The target is the flagellar motor switch protein FliN from Gammaproteobacteria: MTQAQETVNEPTNPNANLATDADSEKMELILDIPVSVTVEIGRTKMTIRNLLQLNQGGIVALDRLAGDPLDVLVNGTLVAHGEVVVVNDKFGVRLTDIVSKAERIKRLR

The starting binder is a nanobody, numbered sequentially along its chain: QVQLVETGGGLVQPGGSLRLSCTASGFTFSNRIMTWYRQAPGKQRELVAVIAPDGSSSNYTDSVRGRFTISRDNTKNMVYLQMNSLKPEDTAVYYCNVLFGDSWGQGTQVTVSS

The predicted pose of the binder on its target:
């Protein structure tokens, strides 16, 4: 029998891995607060001189190799990596790894 | 270092209103979830309200829902708590913070006389 339902022996609050019962009631208040999710292909630095010399058609080299996983950030903080996929003619990101739920909560700080 | 300065507290009668302000510094304010907490004498500090980084969404504990409104001004690094229809049970020291923040300001006292 495949486990049709993984029975979790953890507390009923899925975010209770943060270790206190007092925090469980606090978590209910924040769960529906939206966060910003950003995906980065790469970054670079340049002088102001070089920035002002950019033209249409110019190329800005980034700090990643082609094929490197993308960074997935929540409110500016890295939480996952992913790869580009196409979903219904739009870009999506398939997550290749993601930090634990407890760590995602910590990184909202 | 995170610095938080709460102002706007005072003594009001039941049914009155107050507007609390919080000035924040020492972090990138516009990408942080901000909160108001309160602590009544002899009780643990409790979360009262929370607001998304861009101000688009907020939530409240049940005892203040419909009476309190949290808002923010990211250009001034300020968060506010408009408190209407105040009750004696709202008497507490009020604190702002980043969500899960460990640094606290002095708070601002709100006293609602019965």
């Amino acid at each position: 029998m495949t486990q049709a339902q993984e029975t979790v022996n953890e507390p009923t609050n899925p975010n209770a891995n943060l270790a206190t019962d007092a925090d469980s009631e606090k978590m209910e208040l924040i769960l529906d607060i939206p966060v910003s999710v950003t995906v980065e292909i790469g970054r670079t630095k340049m002088t102001i001189r070089n920035l002002l010399q950019l033209n249409q058609g110019g190329i800005v080299a980034l700090d990643r190799l082609a094929g490197d996983p993308l960074d997935v950030l929540v409110n500016g903080t890295l939480v996952a990596h992913g790869e580009v996929v196409v979903v219904n003619d739009k870009f999506g990101v398939r997550l290749t790894d993601i930090v634990s739920k407890a760590e995602r909560i910590k990184r909202l700080r | 270092q995170v610095q938080l300065v709460e102002t706007g507290g005072g003594l009001v009668q039941p049914g009155g209103s107050l507007r609390l302000s919080c000035t924040a510094s020492g972090f990138t304010f516009s990408n942080r979830i901000m909160t108001w907490y309160r602590q009544a004498p002899g009780k643990q500090r409790e979360l009262v309200a929370v607001i998304a980084p861009d101000g688009s969404s907020s939530n409240y504990t049940d005892s203040v829902r419909g009476r309190f409104t949290i808002s923010r001004d990211n250009t001034k690094n300020m968060v506010y708590l408009q408190m209407n229809s105040l009750k004696p049970e709202d008497t507490a020291v009020y604190y702002c913070n980043v969500l899960f923040g460990d640094s606290w300001g002095q708070g601002t006292q709100v006293t609602v006389s019965s």

All structures and binding effects here are computed predictions, not measurements.

Problem: Classify the binder with N to T at position 31 and V to T at position 50 as affinity-enhancing, affinity-reducing or neutral.

Solution: Affinity-reducing, by prediction. In the starting design, our first reference, N31 in CDR1 hydrogen-bonds to the backbone of target N75, and V50 in CDR2 rests against target I30 and I33. The variant cannot be placed reliably, and neither mutation can be blamed alone.

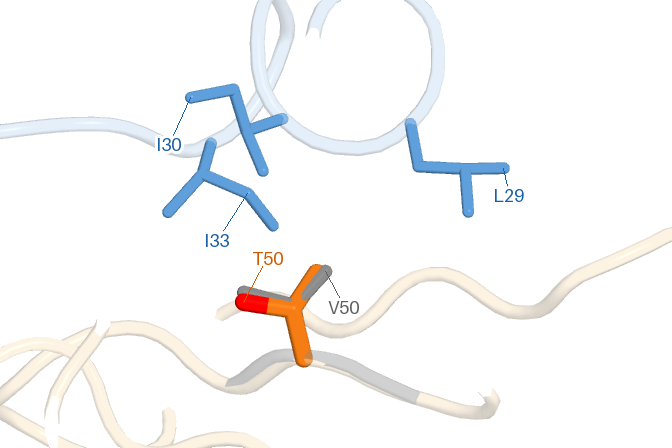
V to T at position 50, overlaid on the reference pose, with the old side chain gray, the new one orange and target L29, I30 and I33 blue. Dashes in these pictures mark polar contacts in a single prediction; some don't hold up in repeat predictions, and the text doesn't count them.

Problem: Does N to L at position 59 make the binder less effective?

Solution: Yes, it is predicted to be less effective, and its placement becomes uncertain. N59 in CDR2 lies against target L29 and hydrogen-bonds to its backbone. Leucine's side chain cannot form that bond, which may explain the loss.

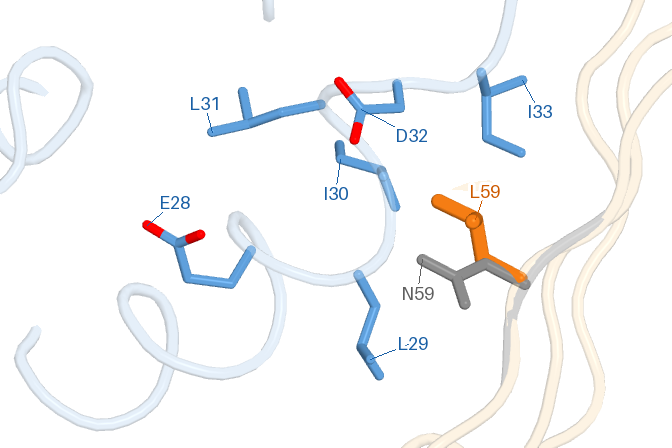
N to L at position 59, overlaid on the reference pose, beside target E28 through I33.

Problem: True or false: N to I at position 31 weakens binding.

Solution: False; predicted binding barely shifts. Isoleucine gives up the hydrogen bond and only grazes target N75, suggesting that this bond is dispensable. The reference stays, as it does after any tie or loss.

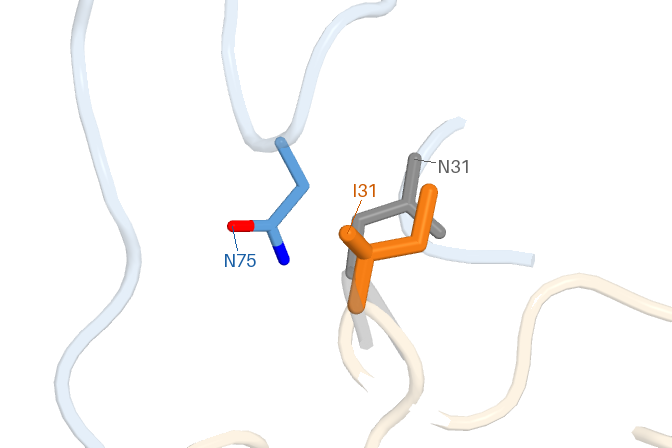
N to I at position 31, beside target N75.

Problem: How would you classify N to Q at position 31 with N to M at position 59?

Solution: Affinity-reducing in the model, with no dependable pose. Both asparagines bond to the target backbone, at N75 and L29 respectively. Earlier trials make position 59 the likelier culprit, though this pair cannot settle it.

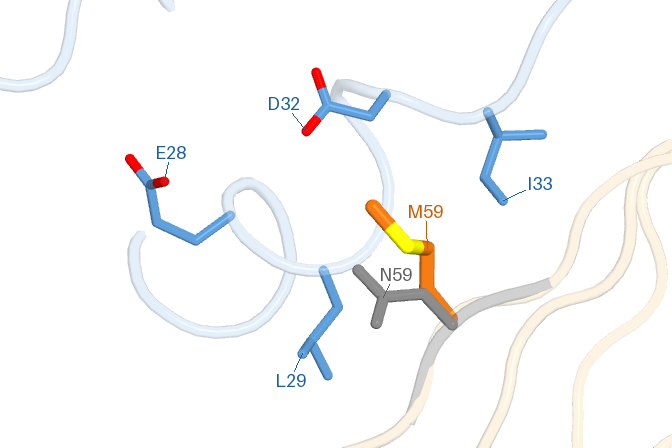
N to M at position 59, overlaid on the reference pose, near target E28, L29, D32 and I33.

Problem: Do S to A at position 57 and D to S at position 102 make the binder less effective?

Solution: No; it is predicted to be about equally effective, although the pose shifts. Alanine keeps serine's contact with target P34, and position 102 in CDR3 has no consistent target partner before or after.

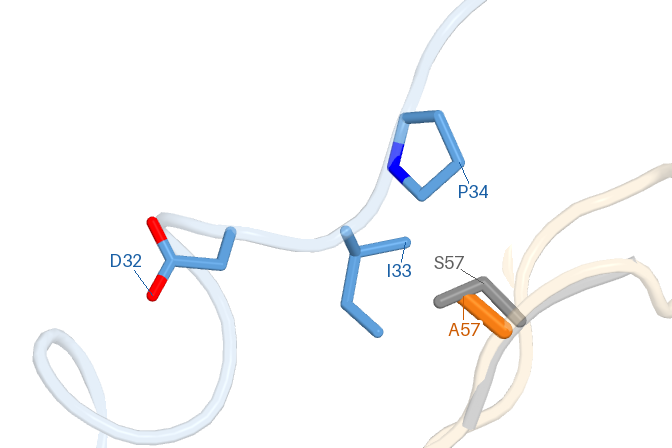
S to A at position 57, near target D32, I33 and P34.

Problem: True or false: P to A at position 53 weakens binding.

Solution: False, predicted binding strengthens, and this becomes the reference. The CDR2 proline skims target P34 and N75, while alanine skims only N75. Elsewhere, binder N31 settles against target N75, and binder F100 leaves target M27. Removing the rigid proline may let the loops sit more comfortably.

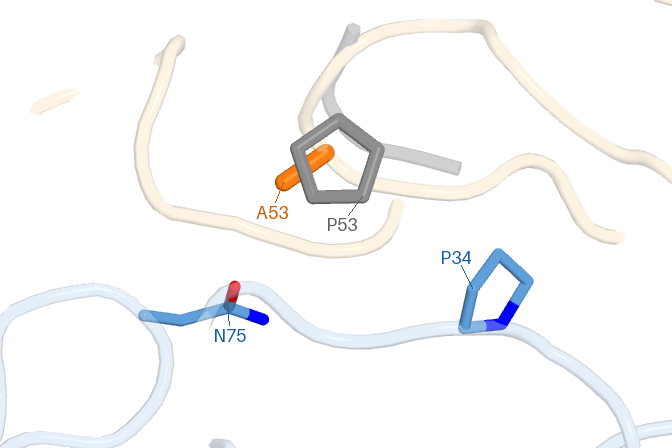
P to A at position 53, near target P34 and N75.

Problem: Classify the effect on affinity of R to Y at position 32 with A to I at position 52.

Solution: Strongly affinity-reducing, by prediction, with no reliable placement. Binder R32 lies along target R109 and hydrogen-bonds to its backbone, while binder A52 meets target P34. Losing the bond or crowding the proline could each contribute.

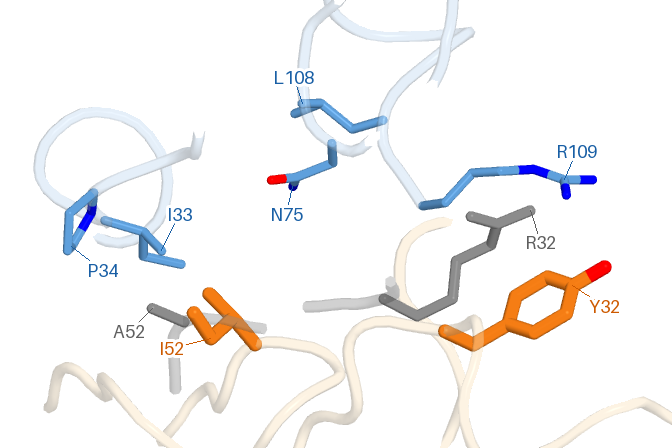
R to Y at position 32 and A to I at position 52, near target P34, N75 and R109.

Problem: Does R to E at position 32 make the binder less effective?

Solution: Yes, less effective in the model. Glutamate loses the backbone bond and only brushes target L108 and R109, although binder F100 gains contact with target K26. A carboxylate cannot donate a hydrogen bond as arginine does, which probably matters here.

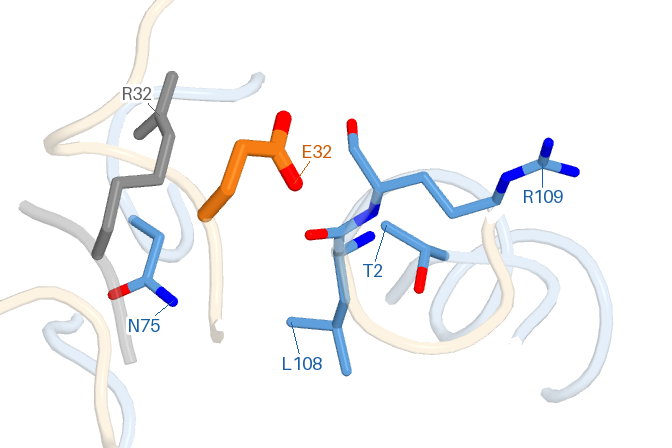
R to E at position 32, near target N75, L108 and R109.

Problem: True or false: S to G at position 57 weakens binding.

Solution: False, modelled binding is stronger, and G57 joins A53 in the reference. Serine rests on target P34, whereas glycine only grazes target I33 and P34. The contacts do not explain the gain; extra backbone freedom in CDR2 might.

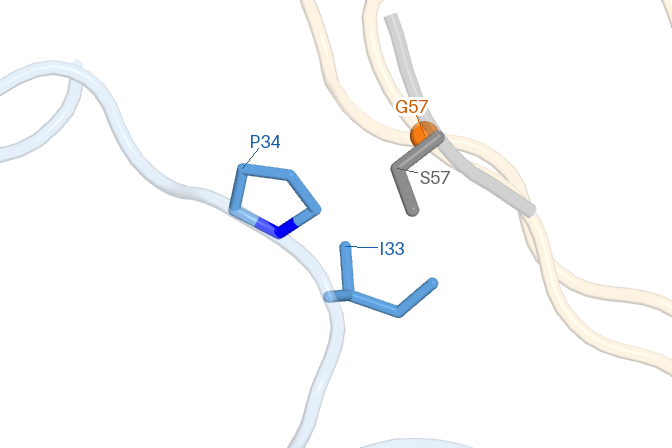
S to G at position 57, near target I33 and P34.

Problem: Is S to L at position 58 with F to L at position 100 affinity-enhancing, affinity-reducing or neutral?

Solution: Neutral, as computed. Position 58 stays at the fringe of target I33. In CDR3, L100 loses phenylalanine's contact with target I30, keeps I105 and R109, and adds a backbone hydrogen bond to R109, perhaps an even trade.

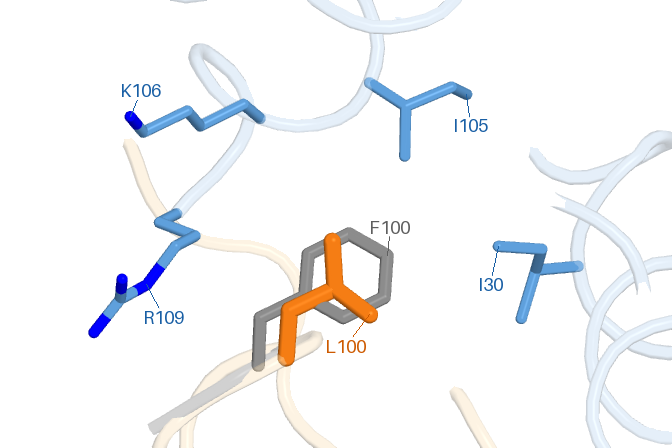
F to L at position 100, near target I30, I105, K106 and R109.

Problem: Do N to H at position 31 and R to M at position 32 make the binder less effective?

Solution: Yes, it is expected to bind less well. H31 only skims target N75 and G76, where asparagine sits snugly against N75. M32 still lies along target R109 but lacks the hydrogen bond. Either loss could be responsible.

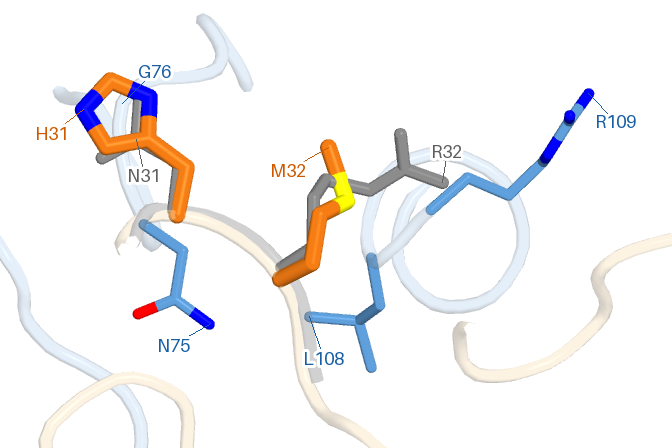
N to H at position 31 and R to M at position 32, near target N75, G76, L108 and R109.

Problem: True or false: F to E at position 100 weakens binding.

Solution: False; computed binding hardly moves. Glutamate gives up target I30 and I105 but forms a salt bridge with target K26, and stays against R109 with an added backbone hydrogen bond. Polar gains seem to offset the hydrophobic losses.

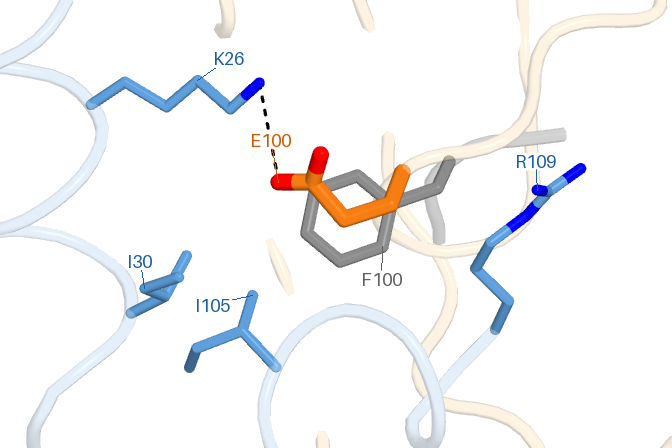
F to E at position 100, near target K26, I30, I105 and R109.

Problem: Classify the effect on affinity of S to T at position 58.

Solution: Predicted to be neutral. Both residues scarcely reach target I33, so the added methyl group probably has little to do.

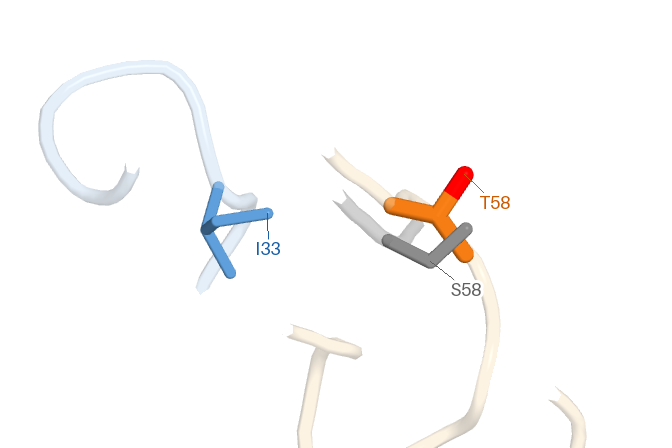
S to T at position 58, beside target I33.

Problem: Do I to Q at position 33 and A to V at position 53 make the binder less effective?

Solution: Yes, far less effective by prediction. Binder I33 presses against target I33, while glutamine only brushes target V35, N75 and L108. Valine sits more firmly on target N75 than alanine does. The lost hydrophobic pairing is a plausible cause, but bulk at 53 may also hurt.

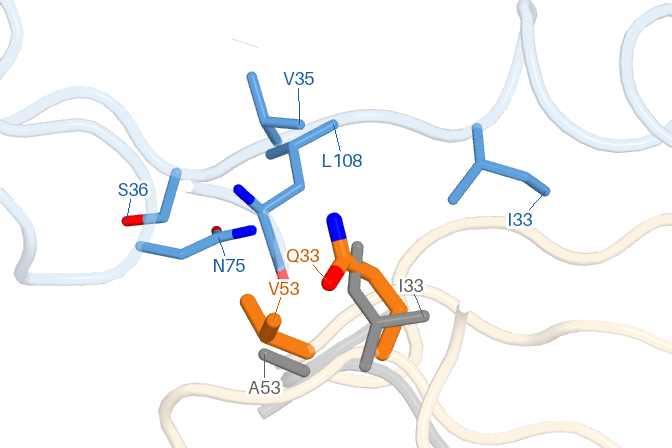
I to Q at position 33 and A to V at position 53, near target I33, V35, N75 and L108.

Problem: True or false: S to A at position 58 weakens binding.

Solution: False; predicted binding is about the same. The glancing contact with target I33 persists, so the hydroxyl appears unnecessary.

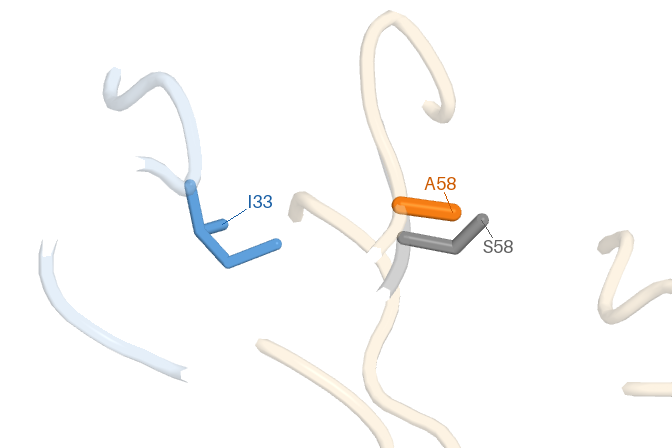
S to A at position 58, beside target I33.

Problem: How would you classify N to D at position 31?

Solution: Neutral for modelled affinity. Aspartate has nearly asparagine's shape and likewise rests against target N75, where its charge seems tolerated.

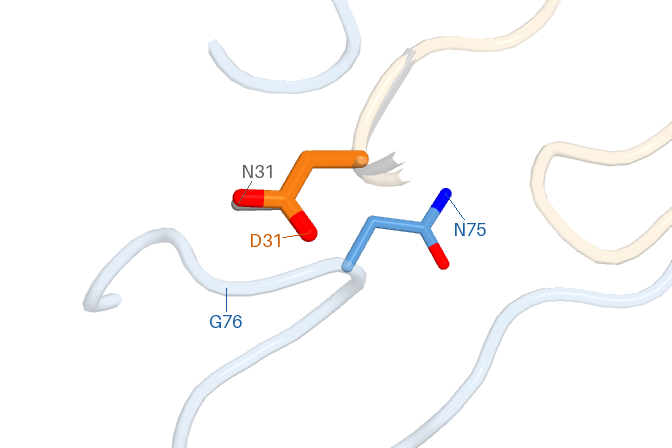
N to D at position 31, with the old binder overlaid on the new pose, near target N75 and G76.

Problem: Do R to K at position 32 and F to E at position 100 make the binder less effective?

Solution: No, it is predicted to be more effective, and both mutations enter the reference. Lysine preserves arginine's contact with target R109 and the bond to its backbone. E100 trades target I30 for a salt bridge with K26, keeping I105 and R109. Since E100 alone is neutral, lysine appears to help in its company, though lysine is untested alone.

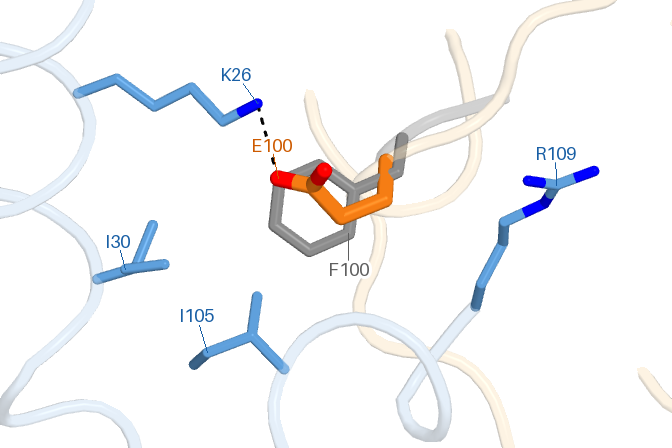
F to E at position 100, near target K26, I30, I105 and R109.

Problem: True or false: L to D at position 99 weakens binding.

Solution: True, predicted binding becomes far weaker, and no trustworthy pose emerges. L99 in CDR3 nestles against target I30 and L108. Burying a charge between these hydrophobic side chains is probably costly.

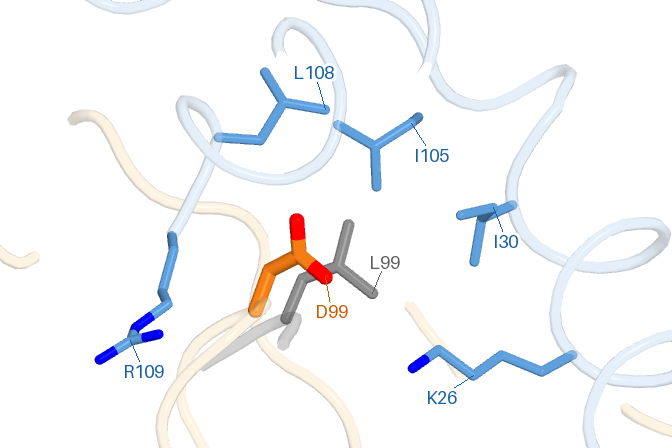
L to D at position 99, overlaid on the reference pose, near target I30, I105 and L108.

The best design carries K32, A53, G57 and E100. It is predicted to bind far better than the start, with moderate confidence in its interface: QVQLVETGGGLVQPGGSLRLSCTASGFTFSNKIMTWYRQAPGKQRELVAVIAADGSGSNYTDSVRGRFTISRDNTKNMVYLQMNSLKPEDTAVYYCNVLEGDSWGQGTQVTVSS

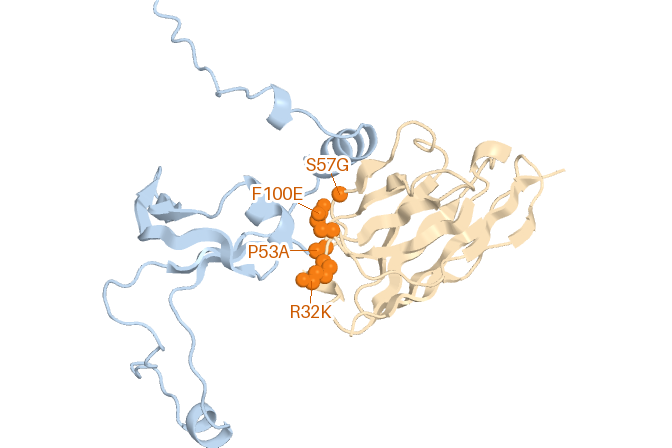
The final complex, with the target pale blue, the binder pale orange and the side chains that differ from the start as orange spheres.

For FliN, the predictions favor a hydrophobic core: binder I33 and V50 against target I33, L99 against target I30 and L108, A52 against target P34, and framework L47 against target K26 and L29. Around it, they favor hydrogen-bond donors at binder positions 32 and 59, reaching the backbone of target R109 and L29. They also favor K32 paired with E100, which forms a salt bridge with target K26, while binder D102 forms another with target R109.

Small residues suit binder positions 53 and 57, position 58 is permissive, and position 31 accepts isoleucine or aspartate. The predictions argue against putting polar or charged side chains into the core, above all aspartate at 99, and against removing the donors at 32 and 59.